# Redesigning a nanobody against an Endozoicomonas hydrolase family protein

The target was a dienelactone hydrolase family protein from Endozoicomonas, possibly one domain of it.

Target sequence: MNTLIVSDIFGRTDALEALAQSLSGHVNILDPYDSVKTGFSSESEAYEAFTQSVGMDRYAAILAKKVSSYTKPLTLIGFSAGASAIWKISDLPAIPSGSTAICFYGSQIRHWEQINPTIPTHLIFPEHEKHFDVALLMDNLSQKEKVTIEQVPYLHGFMNKQSMQFNHEGYHAFIQQLT

Starting nanobody: QVQLVESGGGLVQAGGSLRLSCAASGRTASTYSMGWFRQAPGKEREIVGAIFSGSGDTYYADSVRGRVTISRDYAQNTVYLQMNSLKPEDTAVYYCAALDFDLRQVLLYARFYIYWGQGTQVTVSS

The site comprised a helical stretch from Asp57 to Ser68, helical Lys88 and Ile89, and loop residues including Asp91 to Ala94. The nanobody met it through its CDR3 loop. We numbered each chain sequentially, without an antibody scheme. Every structure and binding effect here was computed rather than measured.

## Phe52→Leu + Val106→Ile

Binding after Phe52→Leu + Val106→Ile was predicted to be stronger. Binder position 52, in CDR2, made no lasting target contact with either side chain. Ile106, like the valine, rested against target Ala61, while binder Gln105 lost touch with target Pro93. The larger isoleucine may have fitted more snugly, but neither replacement was tested alone. This design became the current lead.

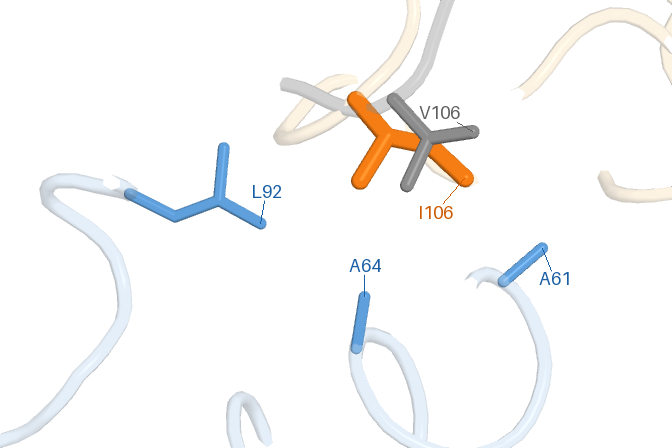
Val106→Ile near target Ala61, Ala64 and Leu92, with the old side chain gray, the new one orange and target residues blue. Throughout, dashed lines are the polar contacts of just the one model drawn; the description keeps to bonds found in a majority of the models.

## Asp100→Tyr

Given Asp100→Tyr, predicted binding dropped sharply. The binder's aspartate had formed a salt bridge with target Arg58, which a neutral aromatic ring cannot do. The variant could not be placed reliably on the target.

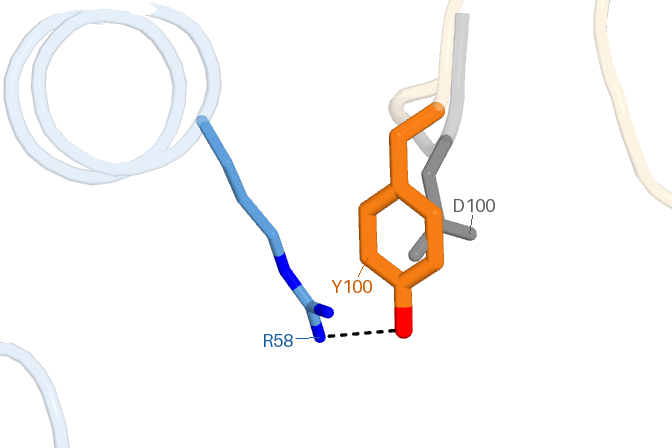
Asp100→Tyr beside target Arg58.

## Asp100→Asn

Built from the current lead, the Asp100→Asn variant was a far weaker binder in prediction, with an uncertain placement. Asparagine keeps nearly the shape of aspartate without its charge, suggesting that target Arg58 needed a negative partner.

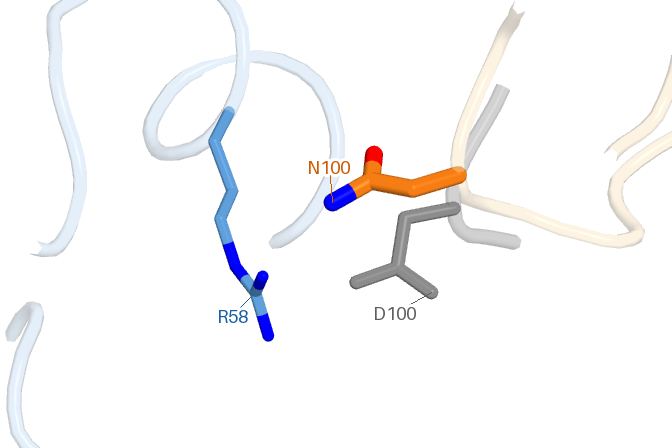
Asp100→Asn beside target Arg58.

## Tyr109→Trp

The modelled interface after Tyr109→Trp was plausibly much less stable. The binder's tyrosine had lain against target Leu92, and no dependable arrangement emerged with tryptophan. Perhaps the larger ring system did not fit.

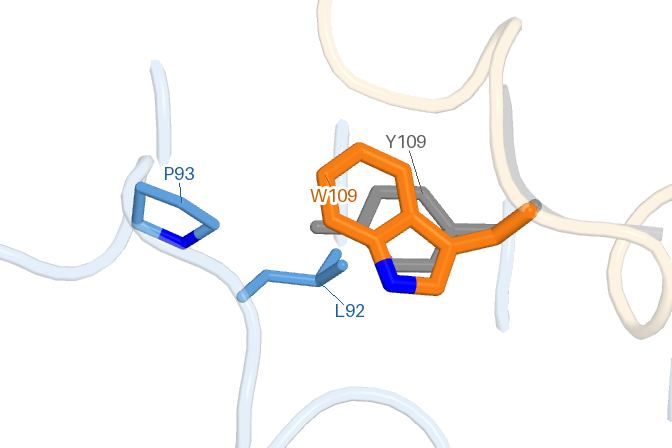
Tyr109→Trp near target Leu92 and Pro93.

## Arg111→Lys

Arg111→Lys made predicted binding far weaker and left the complex ill defined. The binder's arginine had hydrogen-bonded to the backbone of target Lys88, paired with Asp91 and leaned on Ile115. Lysine kept the charge, so arginine's reach and flat, hydrogen-bonding guanidinium group probably mattered too.

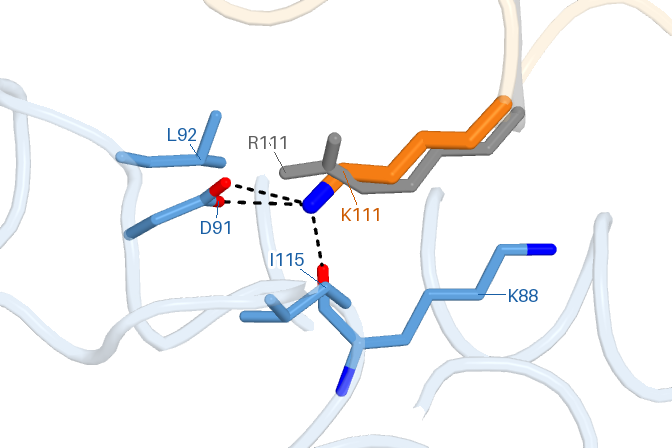
Arg111→Lys among target Lys88, Asp91, Leu92 and Ile115.

## Asp100→Gln

Binding after Asp100→Gln was predicted to be weaker, a smaller loss than with tyrosine or asparagine, though placement was again uncertain. All of these replacements removed the charge facing target Arg58. The contacts did not explain why glutamine cost less.

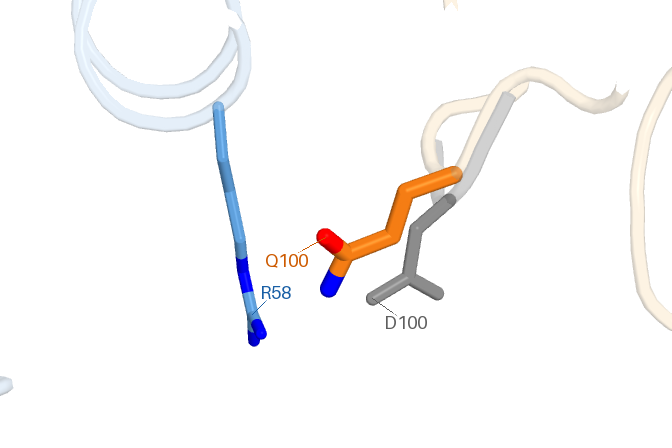
Asp100→Gln beside target Arg58.

## Gln105→Phe + Arg111→Asn

With Gln105→Phe + Arg111→Asn, computed binding fell steeply, and no trustworthy complex formed. Binder Gln105 had touched target Ala94, while Arg111 had engaged target Lys88, Asp91 and Ile115. Losing the arginine was a likely cause, but this design could not apportion the effect.

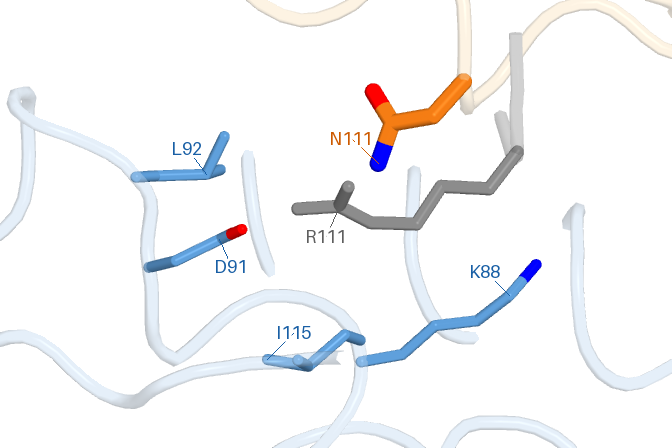
Arg111→Asn among target Lys88, Asp91, Leu92 and Ile115.

## Leu103→Phe

The Leu103→Phe variant was predicted to bind more strongly than the current lead, and replaced it. Leucine had covered target Ala64 and Lys65, and phenylalanine also reached Ser68 and Ala94. Binder Gln105 regained both its contact with target Pro93 and a hydrogen bond to the Ala94 backbone. The broad ring apparently suited a shallow surface of small residues between helix and loop.

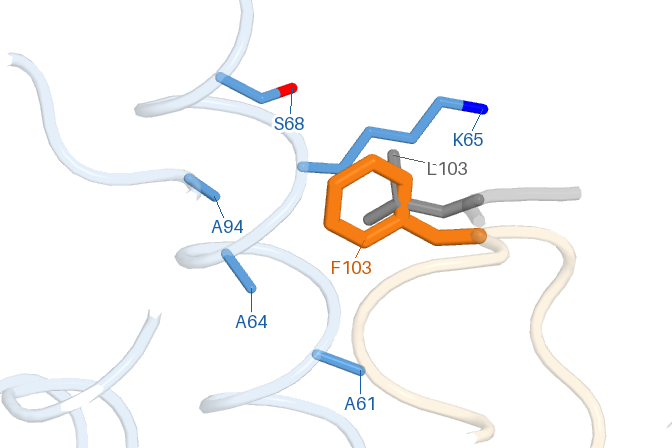
Leu103→Phe near target Ala64, Lys65, Ser68 and Ala94.

## Phe101→Asn

The modelled interface after Phe101→Asn was plausibly more stable. Phenylalanine had spread over target Ala61, Ile62 and Lys65. Asparagine kept only Ala61, but hydrogen-bonded to its backbone. Meanwhile, binder Asp102 gained a salt bridge with target Lys65, and binder Ile114 reached target Asp57. Removing the ring may have freed the lysine to pair. We carried this design forward.

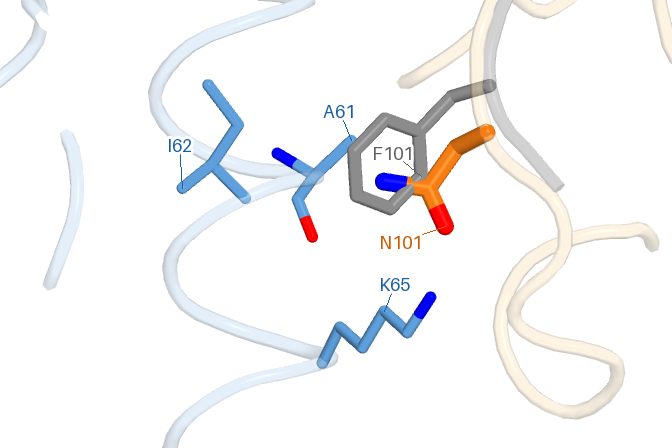
Phe101→Asn near target Ala61, Ile62 and Lys65.

## Arg111→Glu

Arg111→Glu weakened predicted binding greatly, leaving no reliable fit. In the current lead, the arginine bridged to target Asp91, touched Ile115 and hydrogen-bonded with Lys88 through both residues' backbones. Glutamate would probably repel Asp91 instead.

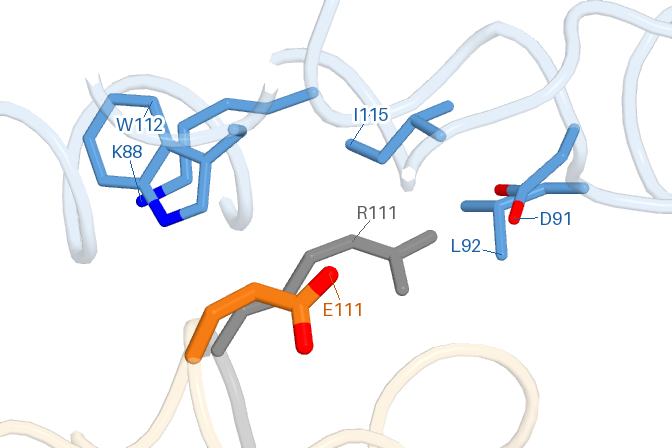
Arg111→Glu laid onto the earlier design's pose, near target Lys88, Asp91 and Ile115.

## Asn101→Phe + Arg111→Tyr

Binding after Asn101→Phe + Arg111→Tyr was predicted to be far weaker, with the nanobody's position in doubt. The pair removed the side chains that had bonded to target Ala61 and Asp91. Earlier leads had tolerated Phe101, making the tyrosine the likelier main cause, though it was not tested alone.

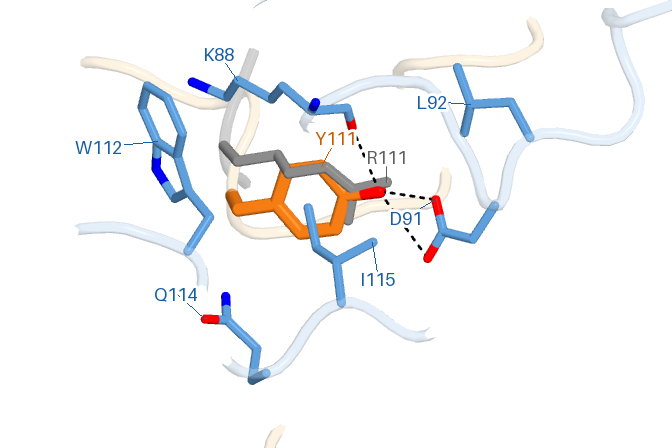
Arg111→Tyr near target Lys88, Asp91, Trp112 and Ile115.

## Arg111→Asn

Given Arg111→Asn alone, predicted binding plunged and the complex was again uncertain. Short, neutral asparagine could not reproduce the salt bridge to target Asp91. This replacement might therefore have sufficed for the earlier loss alongside Gln105→Phe.

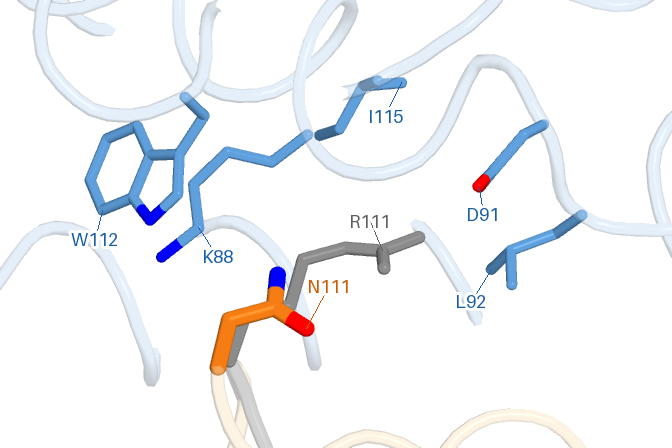
Arg111→Asn laid onto the earlier design's pose, near target Lys88, Asp91 and Ile115.

## Gln105→Ile

Made from the current lead, the Gln105→Ile variant was computed to be a much weaker binder. Isoleucine sat against target Pro93 and Ala94 but lost glutamine's hydrogen bond to the Ala94 backbone. Binder Asn101 also stopped packing against target Ala61, and binder Ile114 left target Asp57. Nonpolar contact seemed a poor substitute for the amide.

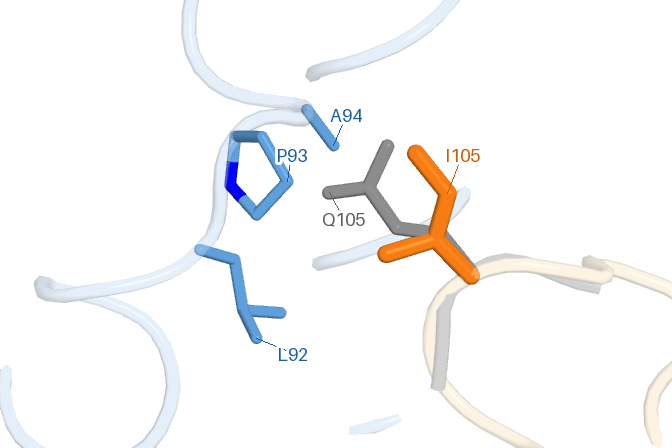
Gln105→Ile near target Leu92, Pro93 and Ala94.

## Gln105→Asp + Phe112→Leu

The modelled interface after Gln105→Asp + Phe112→Leu was plausibly far less stable, and its geometry was unresolved. Binder Phe112 had nestled among target Ala60, Ala61, Ile89 and Leu92, a hydrophobic patch that leucine might underfill. Aspartate, shorter than glutamine and lacking its hydrogen-bond donor, might miss the target's Ala94 backbone. Either could have been responsible.

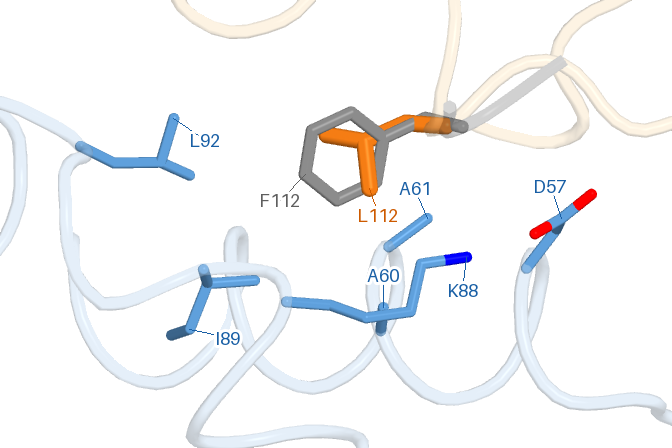
Phe112→Leu among target Ala60, Ala61, Ile89 and Leu92.

## Tyr113→Lys

Tyr113→Lys made predicted binding much weaker, with no convincing placement. The binder's tyrosine had only grazed target Asp57, so direct contacts did not explain the loss. It may have supported the shape of CDR3.

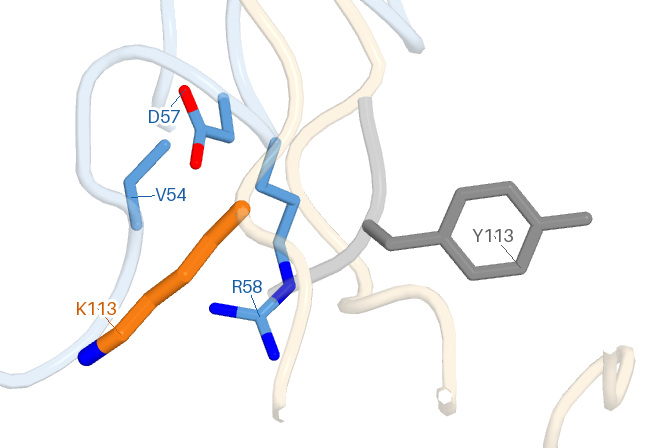
Tyr113→Lys laid onto the earlier design's pose, near target Val54, Asp57 and Arg58.

## Leu108→Arg

Binding after Leu108→Arg was predicted to be far stronger. Neither side chain at binder position 108 touched the target consistently, although binder Arg111 gained contact with target Trp112. The effect may have been indirect, through loop shape or overall charge. This design became the current lead.

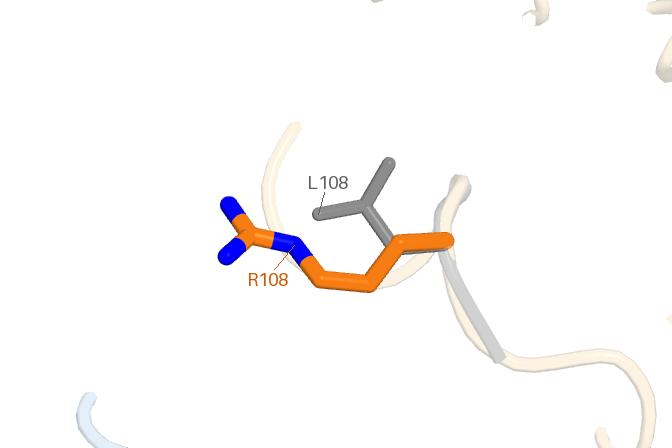
Leu108→Arg, with no target residue close enough to be drawn.

## Arg111→Thr

With Arg111→Thr, computed binding dropped steeply, and the nanobody found no dependable position. Small, uncharged threonine probably could not span target Lys88, Asp91, Trp112 and Ile115 as arginine had.

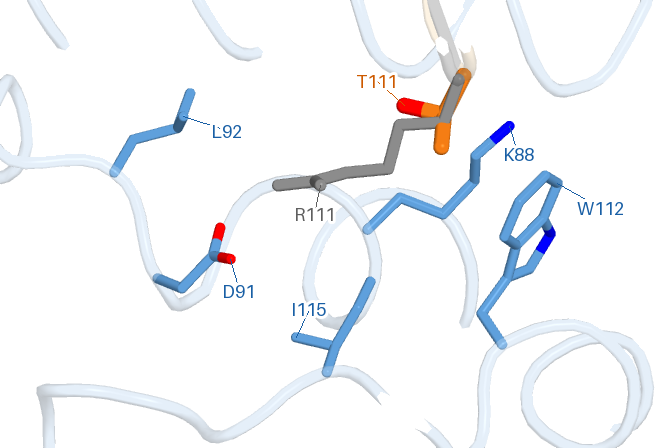
Arg111→Thr laid onto the earlier design's pose, near target Lys88, Asp91, Trp112 and Ile115.

## The final design

The best design carried Phe52→Leu + Phe101→Asn + Leu103→Phe + Val106→Ile + Leu108→Arg. It was predicted to bind far more strongly than the starting nanobody, through a confidently modelled interface.

Final sequence: QVQLVESGGGLVQAGGSLRLSCAASGRTASTYSMGWFRQAPGKEREIVGAILSGSGDTYYADSVRGRVTISRDYAQNTVYLQMNSLKPEDTAVYYCAALDNDFRQILRYARFYIYWGQGTQVTVSS

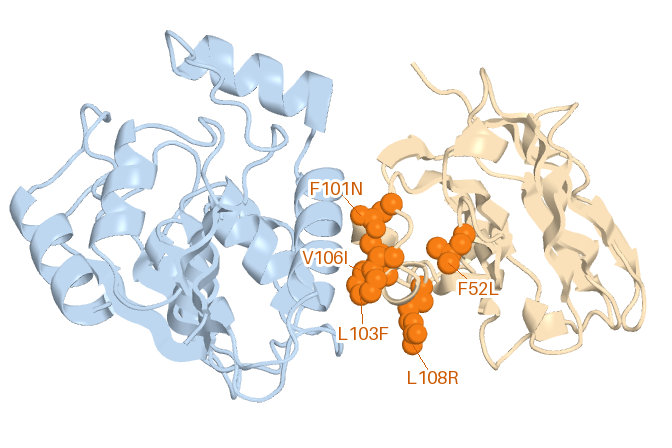
The final complex, with the target pale blue, the binder pale orange and side chains that differ from the start as orange spheres.

## What this target wanted

The predictions favored charged anchors on the binder: Asp100 against target Arg58, and Arg111 against target Asp91 and the Lys88 backbone. They favored amides at binder positions 101 and 105, bonding to the backbones of target Ala61 and Ala94, with binder Asp102 meeting target Lys65.

Hydrophobic contact came from binder Phe103 between the target's helix and loop, Tyr109 on target Leu92, and Ile106 and Phe112 around target Ala61, though those last two positions were never varied alone. Binder Arg108 and Tyr113 were also preferred, despite little or no direct contact.

The predictions argued against neutralizing binder position 100, replacing Arg111 even with lysine, enlarging Tyr109 to tryptophan, or placing isoleucine at 105 or lysine at 113.